Student: The target is Protein CEPU-1, from Trichonephila.
Target sequence: MYCKKMEHALKRQQNFQVPFFAETASNLTVAEGRTATLPCVVENLGNYRLAWIHKDRHNLLTLHDQVITRNPRISIHHNNYRSWWLEIKDVKLEDSGHYMCQINTAPMISQTRHLEVVGNV
Starting binder sequence: DDKKSKKLIELLIFLIFKAANLGNDEELREQLKNLVKFIKKDGSDAKAVFQFLPNFFPDEFKKLLKEFLKE

Predicted structure:
């Protein structure tokens, strides 16, 4: 009797621990040749997965802690699965665009930042 | 879960073959191979891979998914 009631309460409690973005997204401007650092801060990530996508190119960059793209300038980092940041080293003008941090909830939630790479000569 | 992971791996292998036959760039093929490796490390990640796939070829993914499910 208690086990069945406890099981029902645990199922409801799972709905309260849904991931959410702890900070709003801001756009970035980075000089060509520097490193761009794109943050994504998430609470309650749990067993959900986080992905970085370059929307303009329809390009999956990273999935959770794994780099999926061949681009050697891209890396992914996190602190305790809460503060995440995508690094793009030696940025080029073609790196400009919309980068989306997305989490596989149902429905999915996402946060998009615009990166503008500017010539610095 | 094993059955869903195996089916998704088959879909990804199908997509790799399609990309190679259509002359798609090497980046797409490498991304698909890395996704297969990701699923093989932890089968529970198959769900995540399936959910994220539409983001980088949404229209073509829907078409390919329909083709795969007919088989």
All the structures here, and every effect we discuss, are computer predictions judged at the binding interface, not measurements.

Student: Take Q31N, F52I first, with position 31 on the binder's helix 2 and position 52 on helix 3. Does binding survive the pair intact?

Tutor: No, it is predicted to weaken sharply, so the starting design remains the best design so far. There, the binder's Gln31 H-bonds to the target's Asn59 and the backbone of Leu60, and packs against Ile68. The binder's Phe52 is surrounded by the target's Arg49, Ala51, Leu63, Gln102, Ile103, Asn104 and Met108. The mutant has no reliable predicted pose, so its new contacts can't be read. Ile lacks Phe's broad aromatic ring, which may leave that pocket poorly filled, but the two mutations aren't separated.

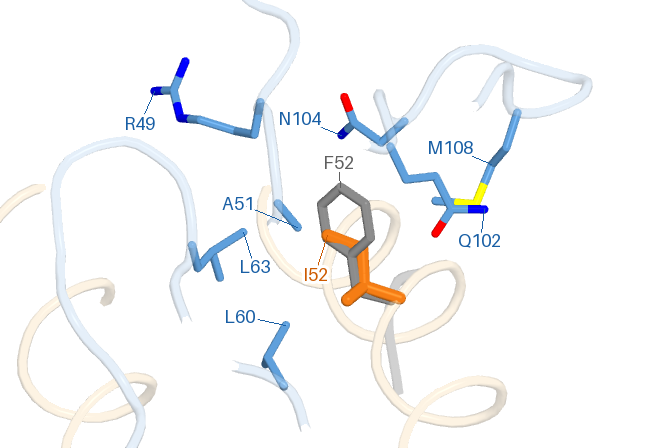
F52I, with the old side chain gray, the new one orange and target residues including Arg49, Leu63 and Met108 blue; the variant is laid onto the earlier design's pose. In every panel, a dashed line is a polar contact in that particular model; the text goes by what most predictions agree on, which may be fewer bonds.

Student: How would Q31I, N34W, both on helix 2, change the binder's engagement with the target?

Tutor: They weaken it by a wide margin, according to the predictions, and the best design so far is unchanged. Before the mutations, Gln31 makes the contacts just described, while the binder's Asn34 H-bonds to the backbone of the target's Ile68 and packs on that residue. The mutant's pose is too uncertain to show what replaces them. Ile can't form side-chain H-bonds, so the loss of Gln31's polar contacts is a likely contributor; Trp34's share is unknown.

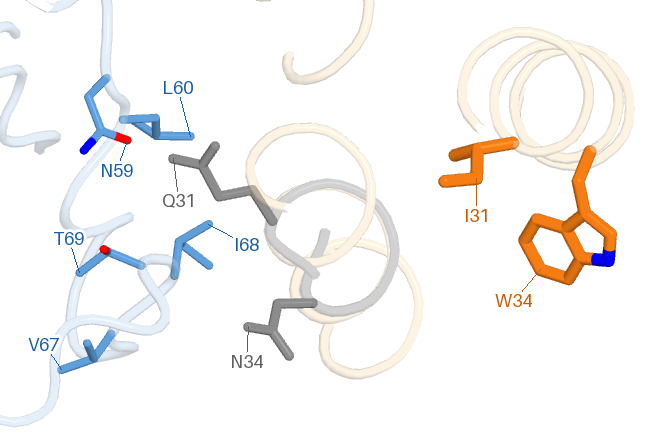
Q31I and N34W beside the target's Asn59, Leu60, Val67, Ile68 and Thr69, with the variant laid onto the earlier design's pose.

Student: Next is D42A, V49M: a loop position and one on helix 3. Does the pair compromise binding relative to the best design so far?

Tutor: Yes, the prediction is a plain loss, and the mutant is set aside. Neither original residue does much at the interface: the binder's Asp42 only grazes the target's Arg49, and the binder's Val49 only grazes the target's Leu63. The mutant's pose is unreliable, so its contacts don't explain the loss. Removing a negative charge near Arg49 may hurt, but V49M could equally be responsible.

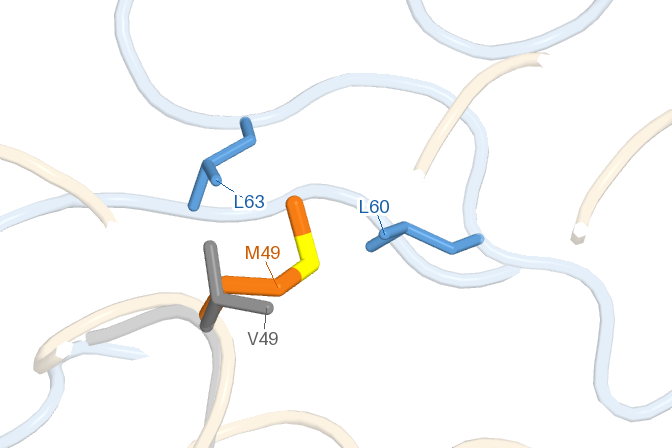
V49M near the target's Leu60 and Leu63.

Student: Should I expect F38R, N55S, on helices 2 and 3, to boost binding?

Tutor: Yes, a boost is predicted, and this mutant becomes the best design so far. Phe38 packs on the target's Leu63 and Gln66. Arg38 keeps that packing and adds H-bonds to Gln66 and to the backbone of Leu63, though it sits near the like-charged Arg49 of the target. Asn55 packs on the target's Ile53 and H-bonds to Gln102; Ser55 keeps only the H-bond. Arg38's added polar contacts may help, but the pair can't tell us which mutation matters.

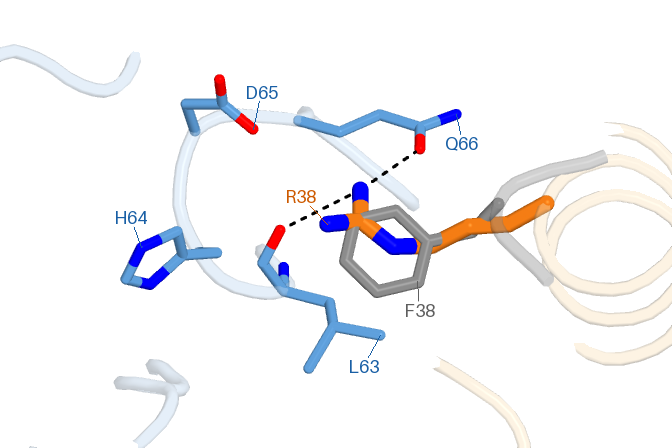
F38R beside the target's Leu63, His64, Asp65 and Gln66.

Student: Does binding survive Q31N, S55K intact, with the first mutation on helix 2 and the second on helix 3?

Tutor: No, a severe weakening is predicted, and the best design so far stands. In it, Gln31 H-bonds to the target's Asn59 and the backbone of Leu60, and packs on Asn59, Leu60 and Ile68. Ser55 H-bonds to the target's Gln102. No dependable pose emerges for the mutant. Lys55 is much larger than Ser and charged, so it may fit poorly there, but Q31N comes with it and the blame can't be divided.

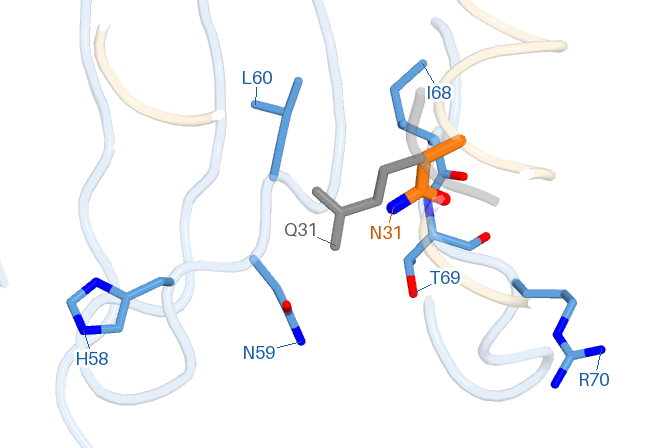
Q31N beside target residues His58, Asn59, Leu60, Ile68, Thr69 and Arg70.

Student: How would E27R, E30D, both on helix 2, change engagement?

Tutor: They leave it about unchanged in the predictions, so the mutant isn't carried forward. Glu27 H-bonds to the target's Thr69. Arg27 loses that bond, packs on the target's Asn59 and lies near the like-charged Arg57. Glu30 packs on the target's Arg70, whereas Asp30 forms a salt bridge with it. That new charge pairing may offset what Arg27 gives up.

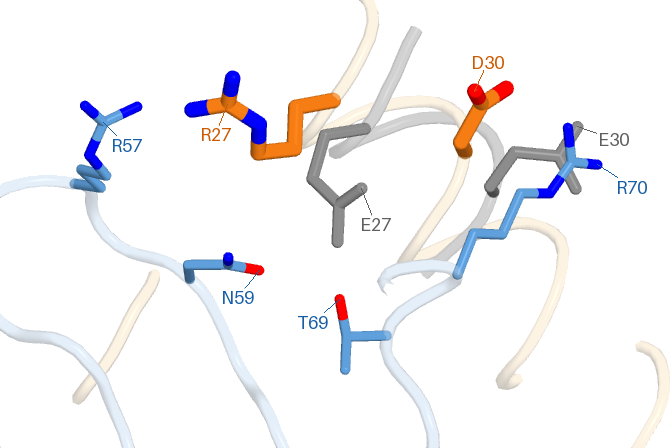
E27R and E30D near the target's Arg57, Asn59, Thr69 and Arg70.

Student: Does L35I, F56Y, on helices 2 and 3, compromise binding relative to the best design so far?

Tutor: Yes, it's predicted to be worse, and the mutant is dropped. Leu35 packs on the target's Leu60, a contact that Ile35 nearly loses. Phe56 also packs on Leu60, while Tyr56 reaches more of the target: Ile53, His58, Asn59 and Leu60. More contact at position 56 therefore doesn't bring a better prediction. The weakened packing at position 35 may contribute, though the mutations arrive together.

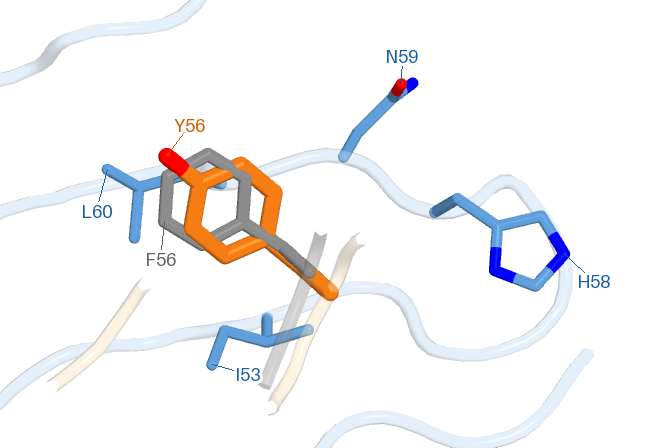
F56Y beside the target's Ile53, His58, Asn59 and Leu60.

Student: Should I expect E27L, alone on helix 2, to boost binding?

Tutor: No, expect a steep decline, by the predictions; the best design so far holds its place. Glu27's H-bond to the target's Thr69 is at stake, and the mutant has no trustworthy pose to reveal a substitute. With only one mutation, the loss belongs to E27L. The likely problem is a greasy Leu set beside the polar Thr69 and charged Arg70.

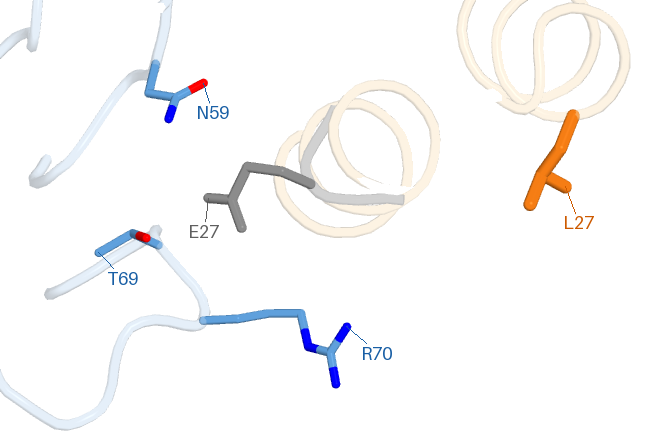
E27L near the target's Asn59, Thr69 and Arg70, with the variant laid onto the earlier design's pose.

Student: Does binding survive F56M, a single mutation on helix 3, intact?

Tutor: Yes, and it improves by a large predicted margin, making this mutant the best design so far. Met56 still packs on the target's Leu60, as Phe56 does. Nearby, the binder's Ser55 now packs on the target's Ile53, and the binder's Pro58 on the target's His58. Perhaps Met's flexible, unbranched side chain lets its neighbors settle closer while keeping the greasy contact.

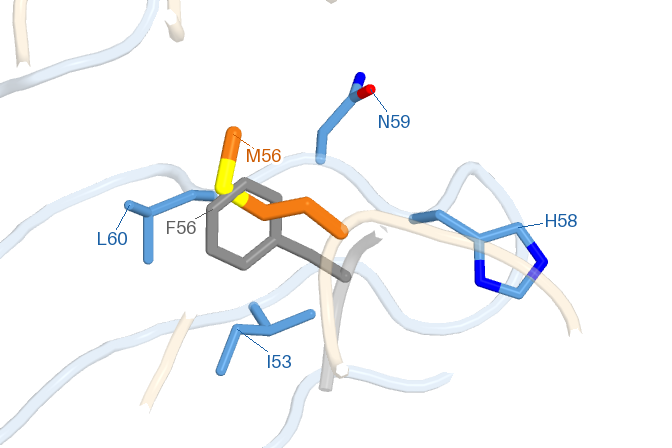
F56M beside the target's Ile53, His58, Asn59 and Leu60.

Student: How would P58N, in the loop after helix 3, change engagement?

Tutor: It weakens engagement drastically in the predictions, and Pro58 is retained. Pro58 packs on the target's His58, and so does Asn58, so the listed contacts don't explain the drop. Pro is more rigid than Asn, so a less restrained loop is one possible cause.

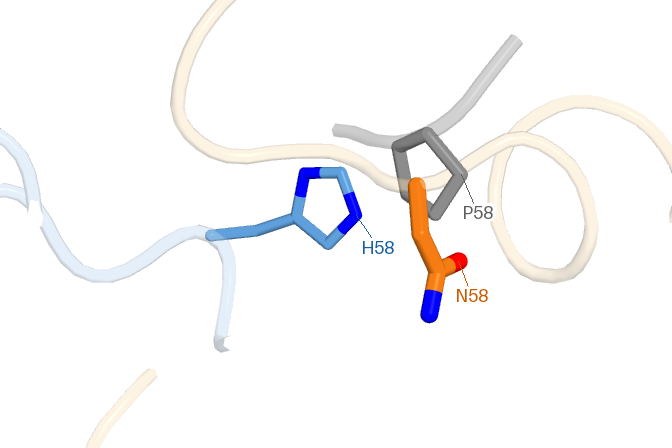
P58N beside the target's His58.

Student: Does E26D, V49F, on helices 2 and 3, compromise binding?

Tutor: Yes, severely, by prediction, so the best design so far stays put. Glu26 forms a salt bridge with the target's Arg70; the shorter Asp26 has no steady target contact. Val49 only brushes the target's Leu63, while Phe49 packs on Leu60. Elsewhere, the binder's Leu35 loses its packing on Leu60 and Asn34 its H-bond to the backbone of Ile68. The bulkier Phe49 may disturb its neighbors, but E26D's share isn't isolated.

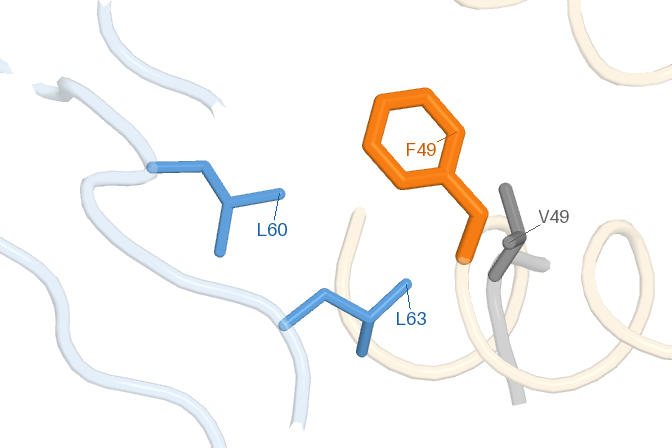
V49F near the target's Leu60 and Leu63.

Student: Should I expect R38F, on helix 2, to boost binding?

Tutor: No, expect about the same predicted result; Arg38 stays in the best design so far. Phe38 keeps the packing on the target's Leu63 and Gln66 but gives up Arg38's H-bonds to Gln66 and the backbone of Leu63. It also removes the like charge near the target's Arg49. Greasy packing and polar contacts seem to be roughly interchangeable here.

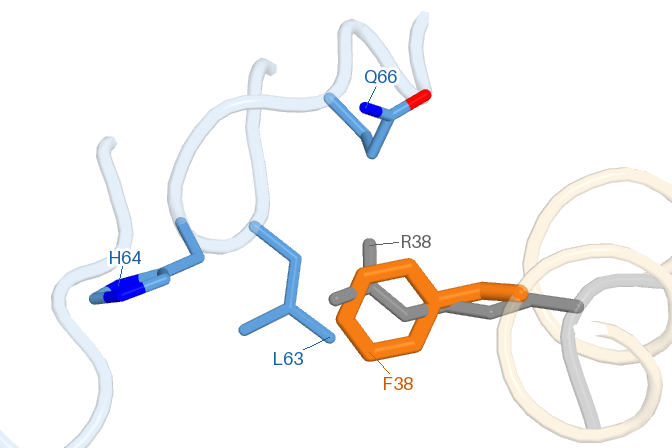
R38F beside the target's Leu63, His64 and Gln66.

Student: Does binding survive E27D, M56L, on helices 2 and 3, intact?

Tutor: No, it is predicted to weaken greatly, and the mutant is rejected. Glu27 H-bonds to the target's Thr69 and the backbone of Arg70. Asp27 keeps both bonds, adds one to Asn59 and packs on Arg70. Met56 packs on the target's Leu60; Leu56 does too, and also touches Asn59. The contacts look fuller, so they don't account for the loss, and neither mutation can be singled out from this pair.

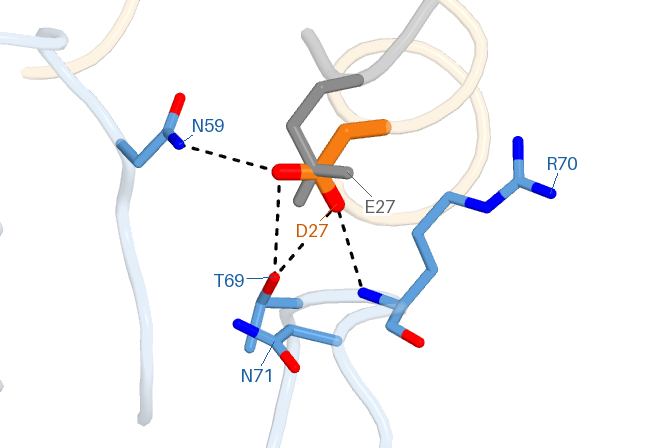
E27D near the target's Asn59, Thr69, Arg70 and Asn71.

Student: How would Q31N, R38F, both on helix 2, change engagement?

Tutor: They leave predicted engagement roughly where it was, so the best design so far remains. Asn31 keeps Gln31's H-bond to the backbone of the target's Leu60 and its packing there, but loses contact with Asn59 and Ile68. Phe38 packs on Gln66 and Ile68, without Arg38's H-bonds. Salt bridges also shift: the binder's Glu26 loses its partner Arg70, which Glu30 picks up, while Glu27 pairs with the target's Arg57. These gains may balance the losses.

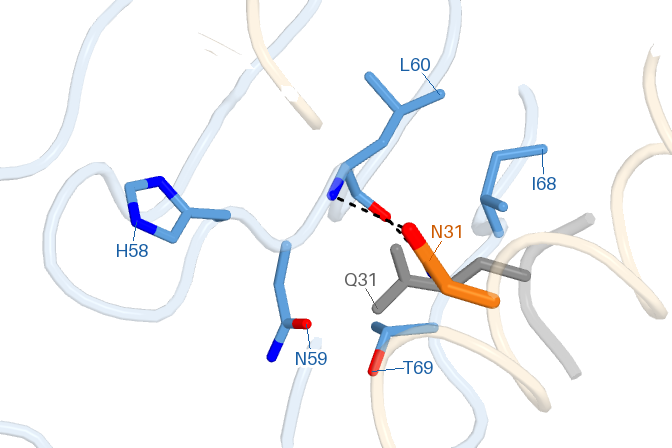
Q31N beside the target's His58, Asn59, Leu60, Ile68 and Thr69.

Student: Does E27R, E30A, again on helix 2, compromise binding relative to the best design so far?

Tutor: Yes, it's predicted to be worse, and both Glu residues are kept. Arg27 loses Glu27's H-bonds to the target's Thr69 and the backbone of Arg70, and sits near the like-charged Arg57. Ala30 still packs on Arg70, as Glu30 does, but Glu26's salt bridge with Arg70 disappears. Less negative charge around Arg70 is a plausible cause, shared between the two mutations.

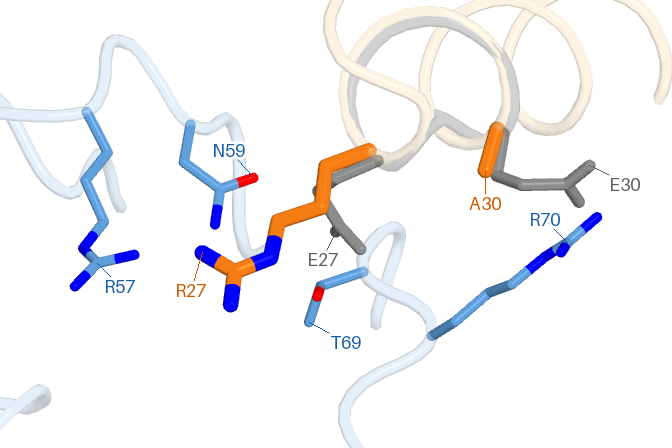
E27R and E30A near the target's Arg57, Asn59, Thr69 and Arg70.

Student: Should I expect L8V, E27D, on helices 1 and 2, to boost binding?

Tutor: Yes, a boost is predicted, and this mutant becomes the best design so far. Neither Leu8 nor Val8 has a steady target contact, so any effect there would be indirect. Asp27 keeps Glu27's H-bonds to the target's Thr69 and the backbone of Arg70, and adds packing on Arg70. The shorter acid may suit this spot, but L8V's contribution isn't separated.

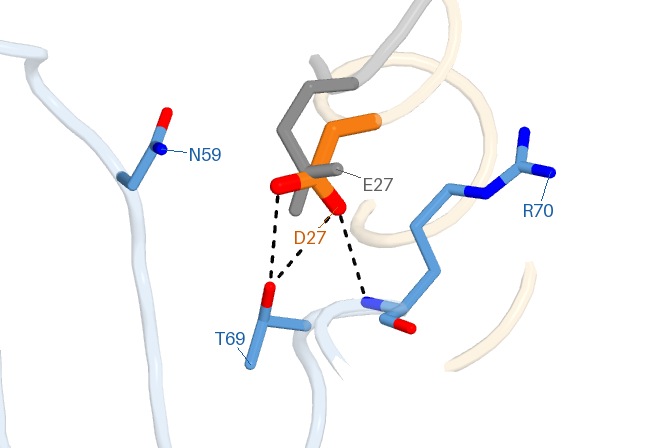
E27D beside the target's Asn59, Thr69 and Arg70.

Student: Which design finishes on top?

Tutor: The L8V, E27D mutant, which also carries F38R, N55S and F56M. It is predicted to be far better than the starting design, with a confident interface.
Final binder sequence: DDKKSKKVIELLIFLIFKAANLGNDEDLREQLKNLVKRIKKDGSDAKAVFQFLPSMFPDEFKKLLKEFLKE

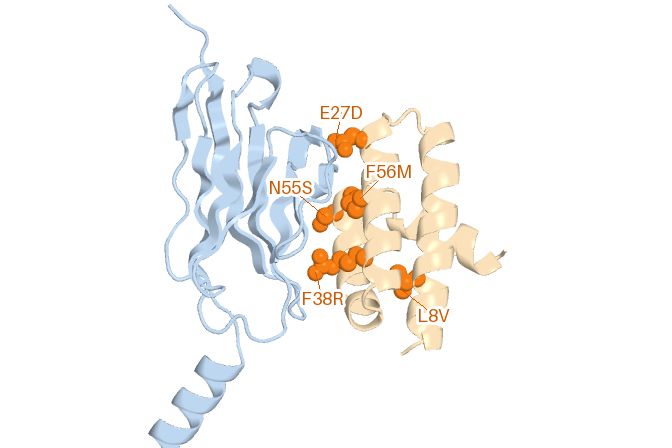
The whole final complex, with the target pale blue, the binder pale orange and the side chains that differ from the start shown as orange spheres.

Student: So what does this target want from a binder?

Tutor: On helix 2, the predictions favor an acid at position 27, facing the target's Thr69 and Arg70: Leu alone is very costly there, while Arg gives mixed results depending on its partner. An acid at position 30 also looks sensible near Arg70. Gln31 and Asn34 supply polar contacts around Leu60 and Ile68. Asn31 is tolerated in one pairing but not in others, so keeping Gln is the cautious choice. Position 38 accepts Arg or Phe about equally.

On helix 3, Phe52 fills the broadest contact area, and its replacement fares badly, though only in a pair. Position 56 favors flexible, greasy Met over Phe; Tyr and Leu appear only in losing pairs. A small Ser at 55 can H-bond to Gln102, and Lys there is suspect. Val49 is best left alone, since larger Met and Phe both accompany losses. Asp45 and Gln51, never varied, pair with the target's Arg49 and Asn104. In the loop, keep Pro58.

Above all, avoid greasy side chains beside Thr69 and Arg70, and don't assume that more contacts mean a better predicted binder.